# Side-chain replacements in a nanobody against a DUF3168 protein

The nanobody covered a surface of β-strands and adjoining loops on a DUF3168 domain-containing protein from *Aneurinibacillus aneurinilyticus*. The strands offered a mixture of hydrophobic and polar side chains, and the loops carried prolines and charged residues. All structures and binding outcomes described here were predicted by computation, and none was measured.

Target sequence: MAYTSYIKKTKQRLLVVPAPPTEKNPISTIGVCTYFSGNPTNETFELTITLSEIVVSALGVKEEDAKKQIRDFIQSEYTWNMEAYKNLTFAKSLNRDKGVLQFGIITDVEESEEQ

Starting nanobody: QVQLVQSGGGLVQAGGSLRLSCAASVRISNFPAVGWYRQAPGKQRELVADIRVTGRIKYADSGKGRFTISRDNAKNTVYLQMNRLKPEDTAVYYCHAYIFDVDQTEAWGQGTQVTVSS

Here is the predicted structure of the unmutated complex.
Amino acid sequence: MAYTSYIKKTKQRLLVVPAPPTEKNPISTIGVCTYFSGNPTNETFELTITLSEIVVSALGVKEEDAKKQIRDFIQSEYTWNMEAYKNLTFAKSLNRDKGVLQFGIITDVEESEEQ
Amino acid sequence: QVQLVQSGGGLVQAGGSLRLSCAASVRISNFPAVGWYRQAPGKQRELVADIRVTGRIKYADSGKGRFTISRDNAKNTVYLQMNRLKPEDTAVYYCHAYIFDVDQTEAWGQGTQVTVSS
Repeated sequence: MAYTSYIKKTKQRLLVVPAPPTEKNPISTIGVCTYFSGNPTNETFELTITLSEIVVSALGVKEEDAKKQIRDFIQSEYTWNMEAYKNLTFAKSLNRDKGVLQFGIITDVEESEEQ
Repeated sequence: QVQLVQSGGGLVQAGGSLRLSCAASVRISNFPAVGWYRQAPGKQRELVADIRVTGRIKYADSGKGRFTISRDNAKNTVYLQMNRLKPEDTAVYYCHAYIFDVDQTEAWGQGTQVTVSS
């Protein structure tokens, strides 16, 4: 079951998909969505980056190289992409038809007996 | 909307084998994760195995060494090979995918009964 929360002031939504109870990581994926009208603006990207950095920090990733990689990844010209960062996968989708920019964090699955 | 259509399952004697299949309506290589869950009567739905977009595979302890997950990207299909089945493996098996989309965060297959008789 996914949990969703909407931030009216910035027109953003958080999507949280919990991991199964047997996983060490309680969250399987998080999505940061920023809605826009017409074309995305600099504010669309900056709001997305800001909230995405907060979410990634809340997951325990606090390195400054993570912030730079997130910014570059979200600001890139690709409308769809995924890339690795440590044990996470970052995902991006820019959908002009729906008027939404989405950044996603997919946690990798680790077996507890293997290091 | 992404749809997952399962096939396979049924009744099998203990020690036997079954292969479950799950066909997706879109490319499975785009899913952050795809795999299998099961639910026995009165129990929580639990992970059996999944494949992440990174290629990493996770097996639950209950089926480790007996179950093998695989995928065929050309057919958009994920498989679960179950060997040396035990009565404890009796459950409804569900294909599952995490979807990266604002309108759909995940998809579930319709479920298939696996019954292992002693």

Numbering runs sequentially along each chain and follows no antibody scheme. Each variant was built on and compared with the incumbent, the best design up to that point. Replacements were always in the binder.

## 1. Phe100 to Gln

Replacing Phe100 with Gln in CDR3 greatly reduced predicted binding. The phenyl ring had rested against target Trp80, Ala91, Lys92, Ser93, Gln102, Phe103 and Gly104, whereas the variant could not be docked reliably. A flexible, polar amide was probably a poor substitute for a flat ring on these strands. The starting design remained the incumbent.

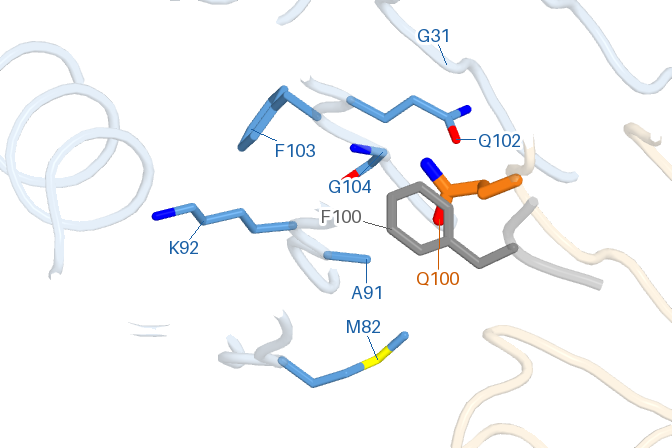
Binder Phe100 (old, gray) to Gln (new, orange), with target residues in blue, including Ala91, Gln102 and Phe103. These views use one predicted model apiece and draw its polar contacts as dashes; the text follows the consensus of the predictions, so the two can differ.

## 2. Val102 to Pro

Changing Val102 to Pro in CDR3 improved predicted binding. Valine had contacted target Cys33, Val100 and Gln102 and formed a backbone hydrogen bond to Arg13; proline kept only the Cys33 contact. Elsewhere, binder Asn30 and Thr54 gained hydrogen bonds to target Trp80 and Asp108, respectively. The local contacts did not explain the gain, although proline may have stiffened the loop in a useful shape. This variant became the incumbent.

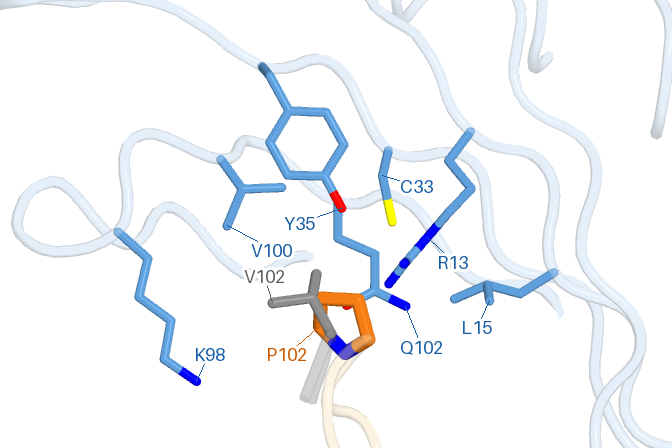
Val102 to Pro, near target Arg13, Cys33, Val100 and Gln102.

## 3. Arg52 to Val and Lys58 to His

Two CDR2 replacements, Arg52 to Val and Lys58 to His, were predicted to destabilize the complex. Arg52 had hydrogen-bonded to the backbone of target Thr107, and Lys58 had formed a salt bridge with target Glu23. The short valine only grazed target Asp108, and the mostly neutral histidine found no lasting partner. Either lost interaction could have contributed, and neither replacement was kept.

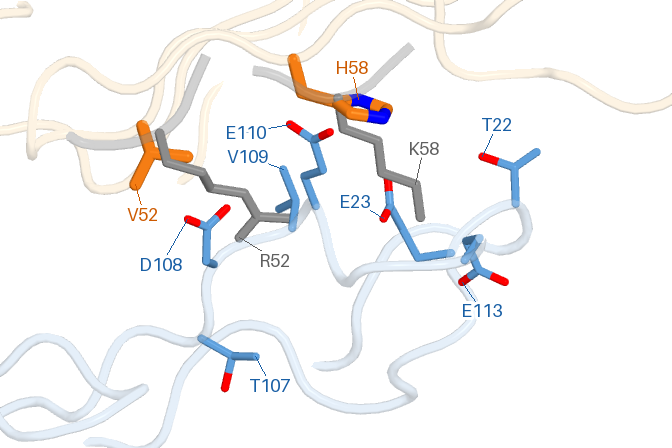
Arg52 to Val and Lys58 to His, with target Glu23, Thr107 and Asp108.

## 4. Arg52 to Phe, Asp101 to Gly and Glu106 to Thr

Combining Arg52 to Phe in CDR2 with Asp101 to Gly and Glu106 to Thr in CDR3 gave a large predicted loss. The original side chains had supplied, in order, a hydrogen bond to the target's Thr107 backbone, a salt bridge to its Lys98 and a hydrogen bond to its Met1 backbone. No dependable model of the complex emerged, so the loss could not be traced to one site. The incumbent stood.

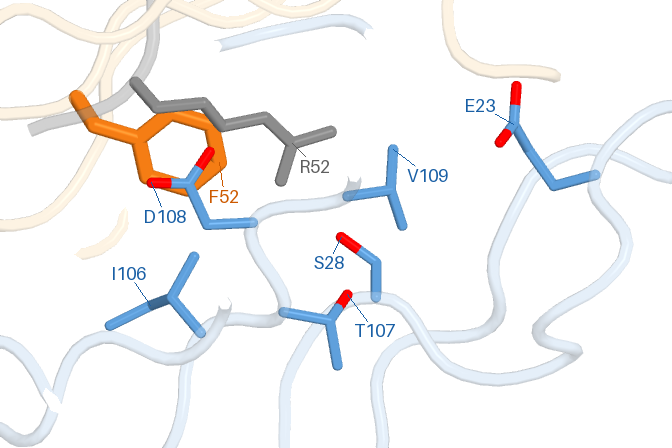
Arg52 to Phe, beside target Ile106, Thr107 and Asp108.

## 5. Asn30 to Phe, Pro32 to Met and Lys58 to Met

For Asn30 to Phe and Pro32 to Met in CDR1, with Lys58 to Met in CDR2, the predicted effect was negative. Phe30 still touched target Trp80 but lacked asparagine's hydrogen bond to it. Met32 kept the contact with target Ile106, and Met58 lay against target Glu23 without a charge to pair with it. The binder moved, and its Arg56 took over that salt bridge while Arg52 lost its bond to target Thr107. The added hydrophobic bulk apparently did not compensate, and the variant was dropped.

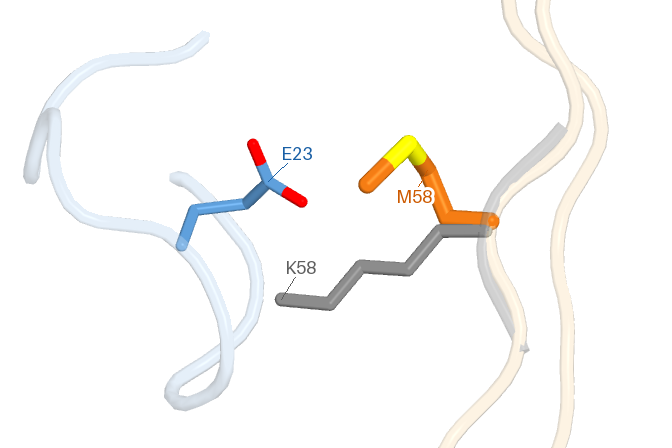
Lys58 to Met near target Glu23, with the old binder laid onto the new pose.

## 6. Pro32 to Leu and Pro102 to Val

Pro32 to Leu, together with the reversion of Pro102 to Val, sharply reduced predicted binding. In the repositioned binder, residue 32 left target Ile106 for Thr29, and Val102 touched target Arg13 and Tyr35 as well as Cys33. Binder Asn30 and Arg52 lost their hydrogen bonds to the target. Removing both prolines may have loosened the loops, and the incumbent retained them.

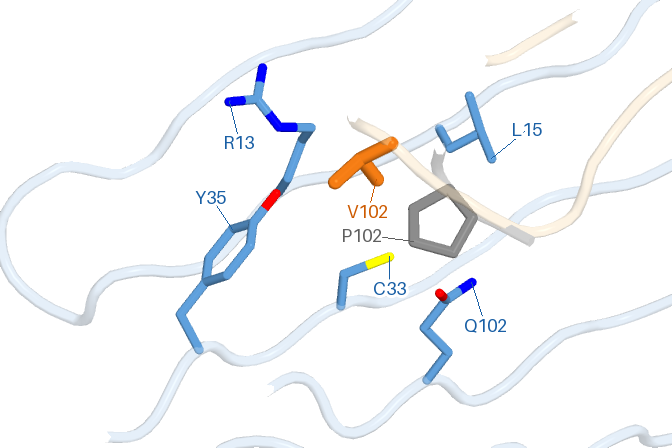
Pro102 to Val, with target Arg13, Cys33 and Tyr35.

## 7. Asp103 to Gly

Asp103 to Gly in CDR3 was predicted to destabilize the complex strongly. Aspartate had formed a salt bridge with target Lys98, whereas glycine made no persistent contact. In this binding arrangement, the charge pair probably helped to hold the loop, although glycine's flexibility may also have mattered. The incumbent was unchanged.

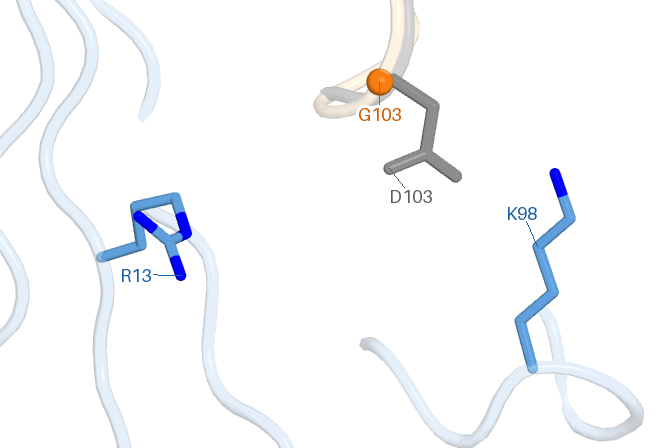
Asp103 to Gly, with target Arg13 and Lys98.

## 8. Asp50 to Glu, Tyr59 to Leu and Asp103 to Asn

Asp50 to Glu and Tyr59 to Leu in CDR2, combined with Asp103 to Asn, produced a predicted loss. Asp50 had sat near the like-charged target Glu23, while Glu50 had no consistent contact; residue 59 had none before or after. Neutral Asn103 only brushed target Lys98, and binder Asn30 lost its hydrogen bond to target Trp80. The missing salt bridge was a plausible cause, though not isolated here. The variant was set aside.

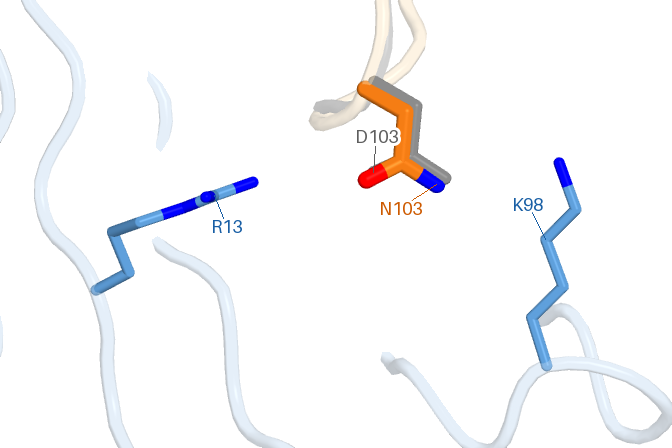
Asp103 to Asn, beside target Arg13 and Lys98.

## 9. Arg56 to Phe and Asp103 to Met

With Arg56 to Phe in CDR2 and Asp103 to Met, predicted binding was reduced. Arg56 had formed salt bridges with target Asp108 and Glu111, but phenylalanine kept only the contact with Val109. Met103 did not engage the target, and binder Asp101 also lost its salt bridge to target Lys98. Nonpolar side chains seemed poorly matched to these charged patches, and neither was adopted.

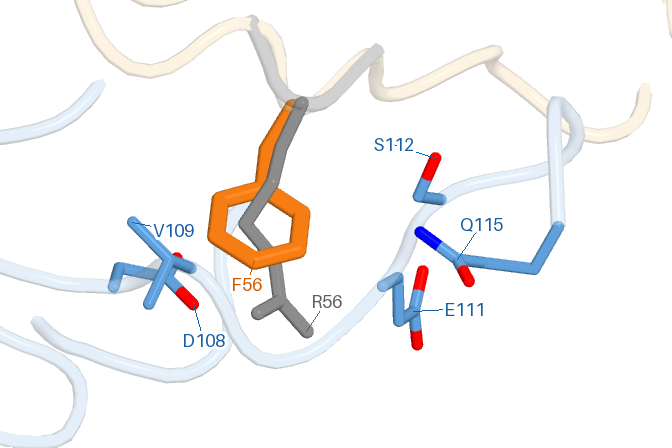
Arg56 to Phe, with target Asp108, Val109 and Glu111.

## 10. Phe100 to Arg

The predicted effect of Phe100 to Arg was negative. Arginine hydrogen-bonded to target Gln102 and touched Thr29, but gave up the rest of the ring's broad footprint. The binder settled differently, with Pro32 leaving target Ile106 and Arg52 turning from target Thr107 to Glu23. As with glutamine, a polar chain appeared unable to stand in for the ring. Phe100 stayed.

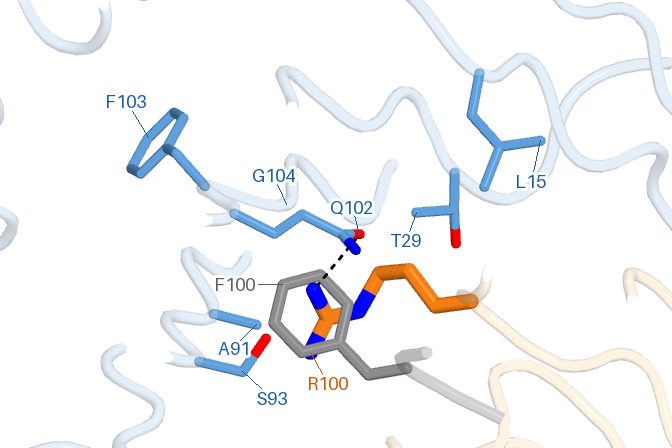
Phe100 to Arg, among target Thr29, Ala91, Gln102 and Phe103.

## 11. Lys58 to Asn

Lys58 to Asn led to a predicted loss. The shorter, neutral side chain gave up the salt bridge to target Glu23 and only skimmed Val109. Binder Thr54 also lost its hydrogen bond to target Asp108, and Arg56 its packing against target Glu111. Lysine may have steadied CDR2 in this arrangement, and the incumbent kept it.

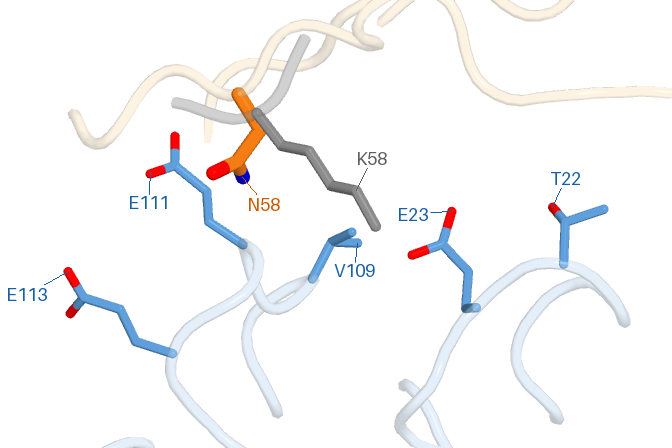
Lys58 to Asn, near target Glu23, Val109 and Glu111.

## 12. Pro32 to Ile, Arg52 to Tyr and Asp103 to Gly

Together, Pro32 to Ile, Arg52 to Tyr and Asp103 to Gly improved predicted binding. Ile32 maintained the contact with target Ile106. Residue 52 exchanged its hydrogen bond to target Thr107 for ring packing against Pro26 and Ile27, while Gly103 only brushed target Asn95 and Lys98.

The binder adopted a new position, in which its Val26 reached target Trp80 and its Asn30 met target Asn81 and Met82. The new packing may have outweighed the lost salt bridges at binder positions 58 and 103. No single replacement could be credited, but Gly103, strongly unfavorable alone, was tolerated in this setting. All three entered the new incumbent.

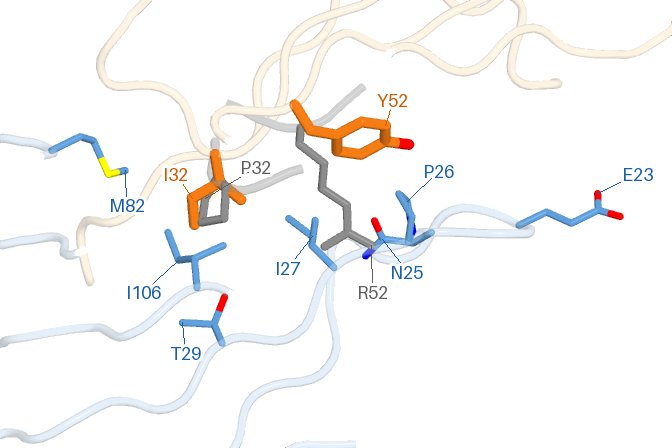
Arg52 to Tyr and Pro32 to Ile, with target Pro26, Ile27 and Ile106.

## 13. Arg56 to Ile, Tyr98 to Met and Gly103 to Leu

Arg56 to Ile, with Tyr98 to Met and Gly103 to Leu in CDR3, caused a large predicted loss. Ile56 still touched target Asp108 but lacked arginine's salt bridge to it and its contacts with Pro26 and Glu110. Tyr98 had lain against target Ala19 and Pro20, whereas methionine held no contact. Leu103 reached target Lys98, which apparently could not offset these losses. The variant was discarded.

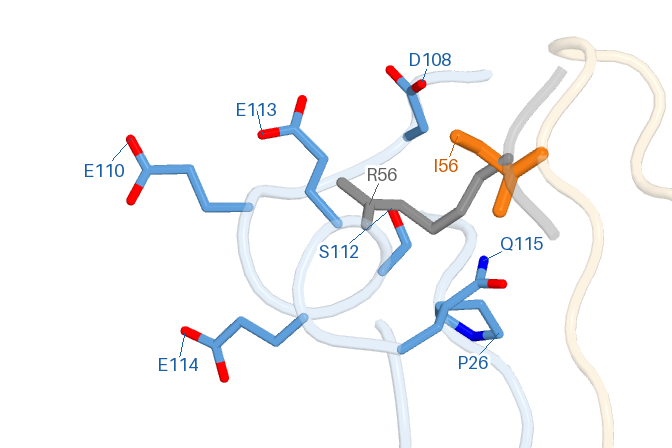
Arg56 to Ile, with target Pro26, Asp108 and Glu110.

## 14. Asn30 to Ser and Thr54 to Tyr

Predicted binding fell steeply with Asn30 to Ser in CDR1 and Thr54 to Tyr in CDR2. Asn30 had contacted target Trp80, Asn81 and Met82, hydrogen-bonding to the Met82 backbone, and Thr54 had hydrogen-bonded to target Asp108. The variant's placement was too uncertain to assign contacts. Serine may have been too short or tyrosine too bulky, and neither was carried forward.

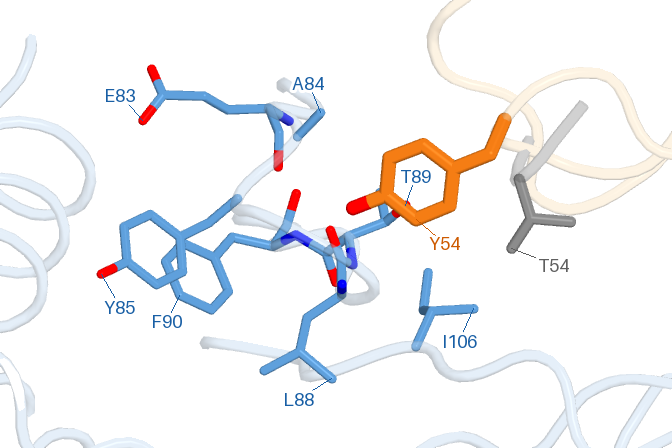
Thr54 to Tyr, with the variant laid onto the earlier design's pose near target Tyr85, Thr89 and Ile106.

## 15. Tyr98 to Leu, Phe100 to Ile and Gly103 to Ser

Three CDR3 replacements, Tyr98 to Leu, Phe100 to Ile and Gly103 to Ser, were predicted to destabilize the complex severely. Tyr98 had covered target Ala19 and Pro20, and Phe100 the strands around target Ala91 and Phe103, while Gly103 had made little contact. No credible binding arrangement was found. Branched side chains may have failed to reproduce the two flat rings, though the effects were not separable. The incumbent stood.

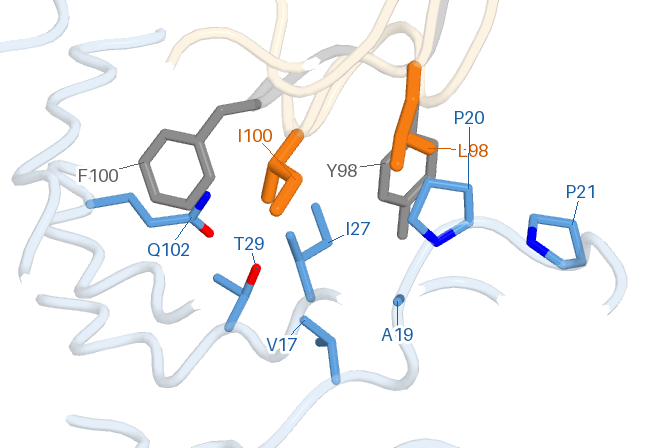
Phe100 to Ile and Tyr98 to Leu, with the variant laid onto the earlier design's pose near target Ala19, Pro20 and Gln102.

## 16. Phe31 to Leu and Lys58 to Leu

Phe31 to Leu in CDR1 and Lys58 to Leu yielded a predicted gain. Leu31 preserved the contact with target Trp80. Lys58 had touched target Pro26, hydrogen-bonded to the Lys24 backbone and paired with Glu110; leucine rested against Thr22 instead. Binder Arg27 gained a hydrogen bond to target Asn81 and Phe100 reached target Leu15, while Arg56 lost its salt bridge to target Asp108. This mixed exchange did not clearly explain the gain, although the altered binding position may have made lysine dispensable. Both replacements were kept.

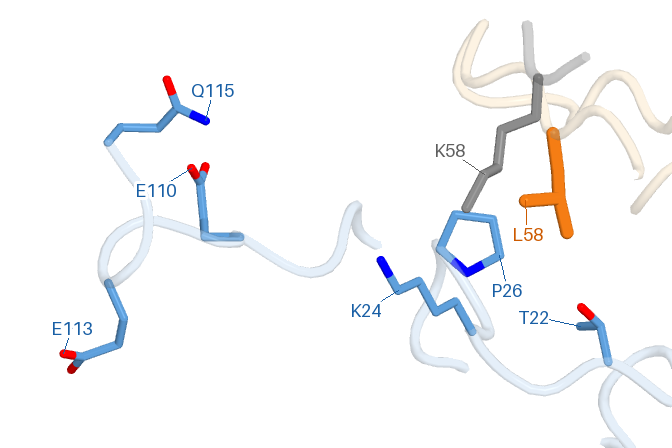
Lys58 to Leu, with target Thr22, Lys24, Pro26 and Glu110.

## The resulting design and the target's preferences

Variant 16 was the best design overall, with a confidently modelled interface and predicted binding far better than at the start. It carried Phe31 to Leu, Pro32 to Ile, Arg52 to Tyr, Lys58 to Leu, Val102 to Pro and Asp103 to Gly.

Final nanobody: QVQLVQSGGGLVQAGGSLRLSCAASVRISNLIAVGWYRQAPGKQRELVADIYVTGRILYADSGKGRFTISRDNAKNTVYLQMNRLKPEDTAVYYCHAYIFDPGQTEAWGQGTQVTVSS

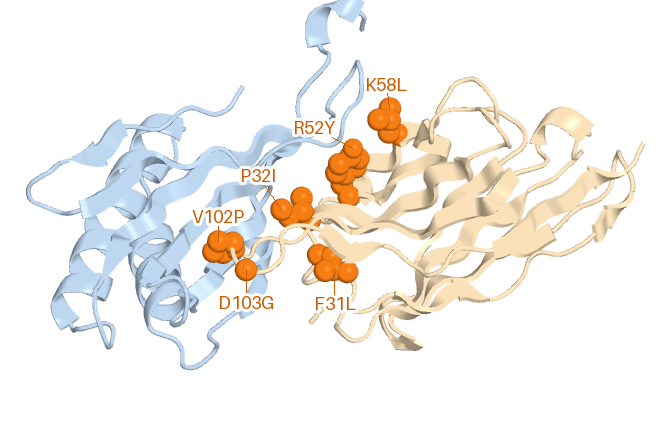
The whole final complex, with the target pale blue, the binder pale orange and side chains that differ from the start as orange spheres.

The predictions favored an aromatic anchor, Phe100, on the target strands around Ala91 and Phe103, and proline at binder position 102. Both positions had support from single replacements. Evidence for the rest came from combined changes and modelled contacts. Binder Val26, Leu31 and Ile99 gathered around target Trp80, while Ile32 and Val53 covered target Ile106. Binder Tyr52 and Tyr98 laid rings against the target's proline-rich loop around Pro20 and Pro26. Compact polar side chains, Asn30 and Thr54, hydrogen-bonded to the target's Met82 backbone and Asp108, respectively, and binder Arg56 bonded to the target's Val109 backbone.

The predictions argued against polar residues at binder position 100, and against combinations that removed the CDR3 rings, made residue 56 nonpolar or changed the size of residues 30 and 54. Removing the charge at position 58 or 103 alone was also unfavorable in the earlier binding arrangement. Uncharged residues there were favored only alongside other replacements, with the binder repositioned and making new hydrophobic contacts.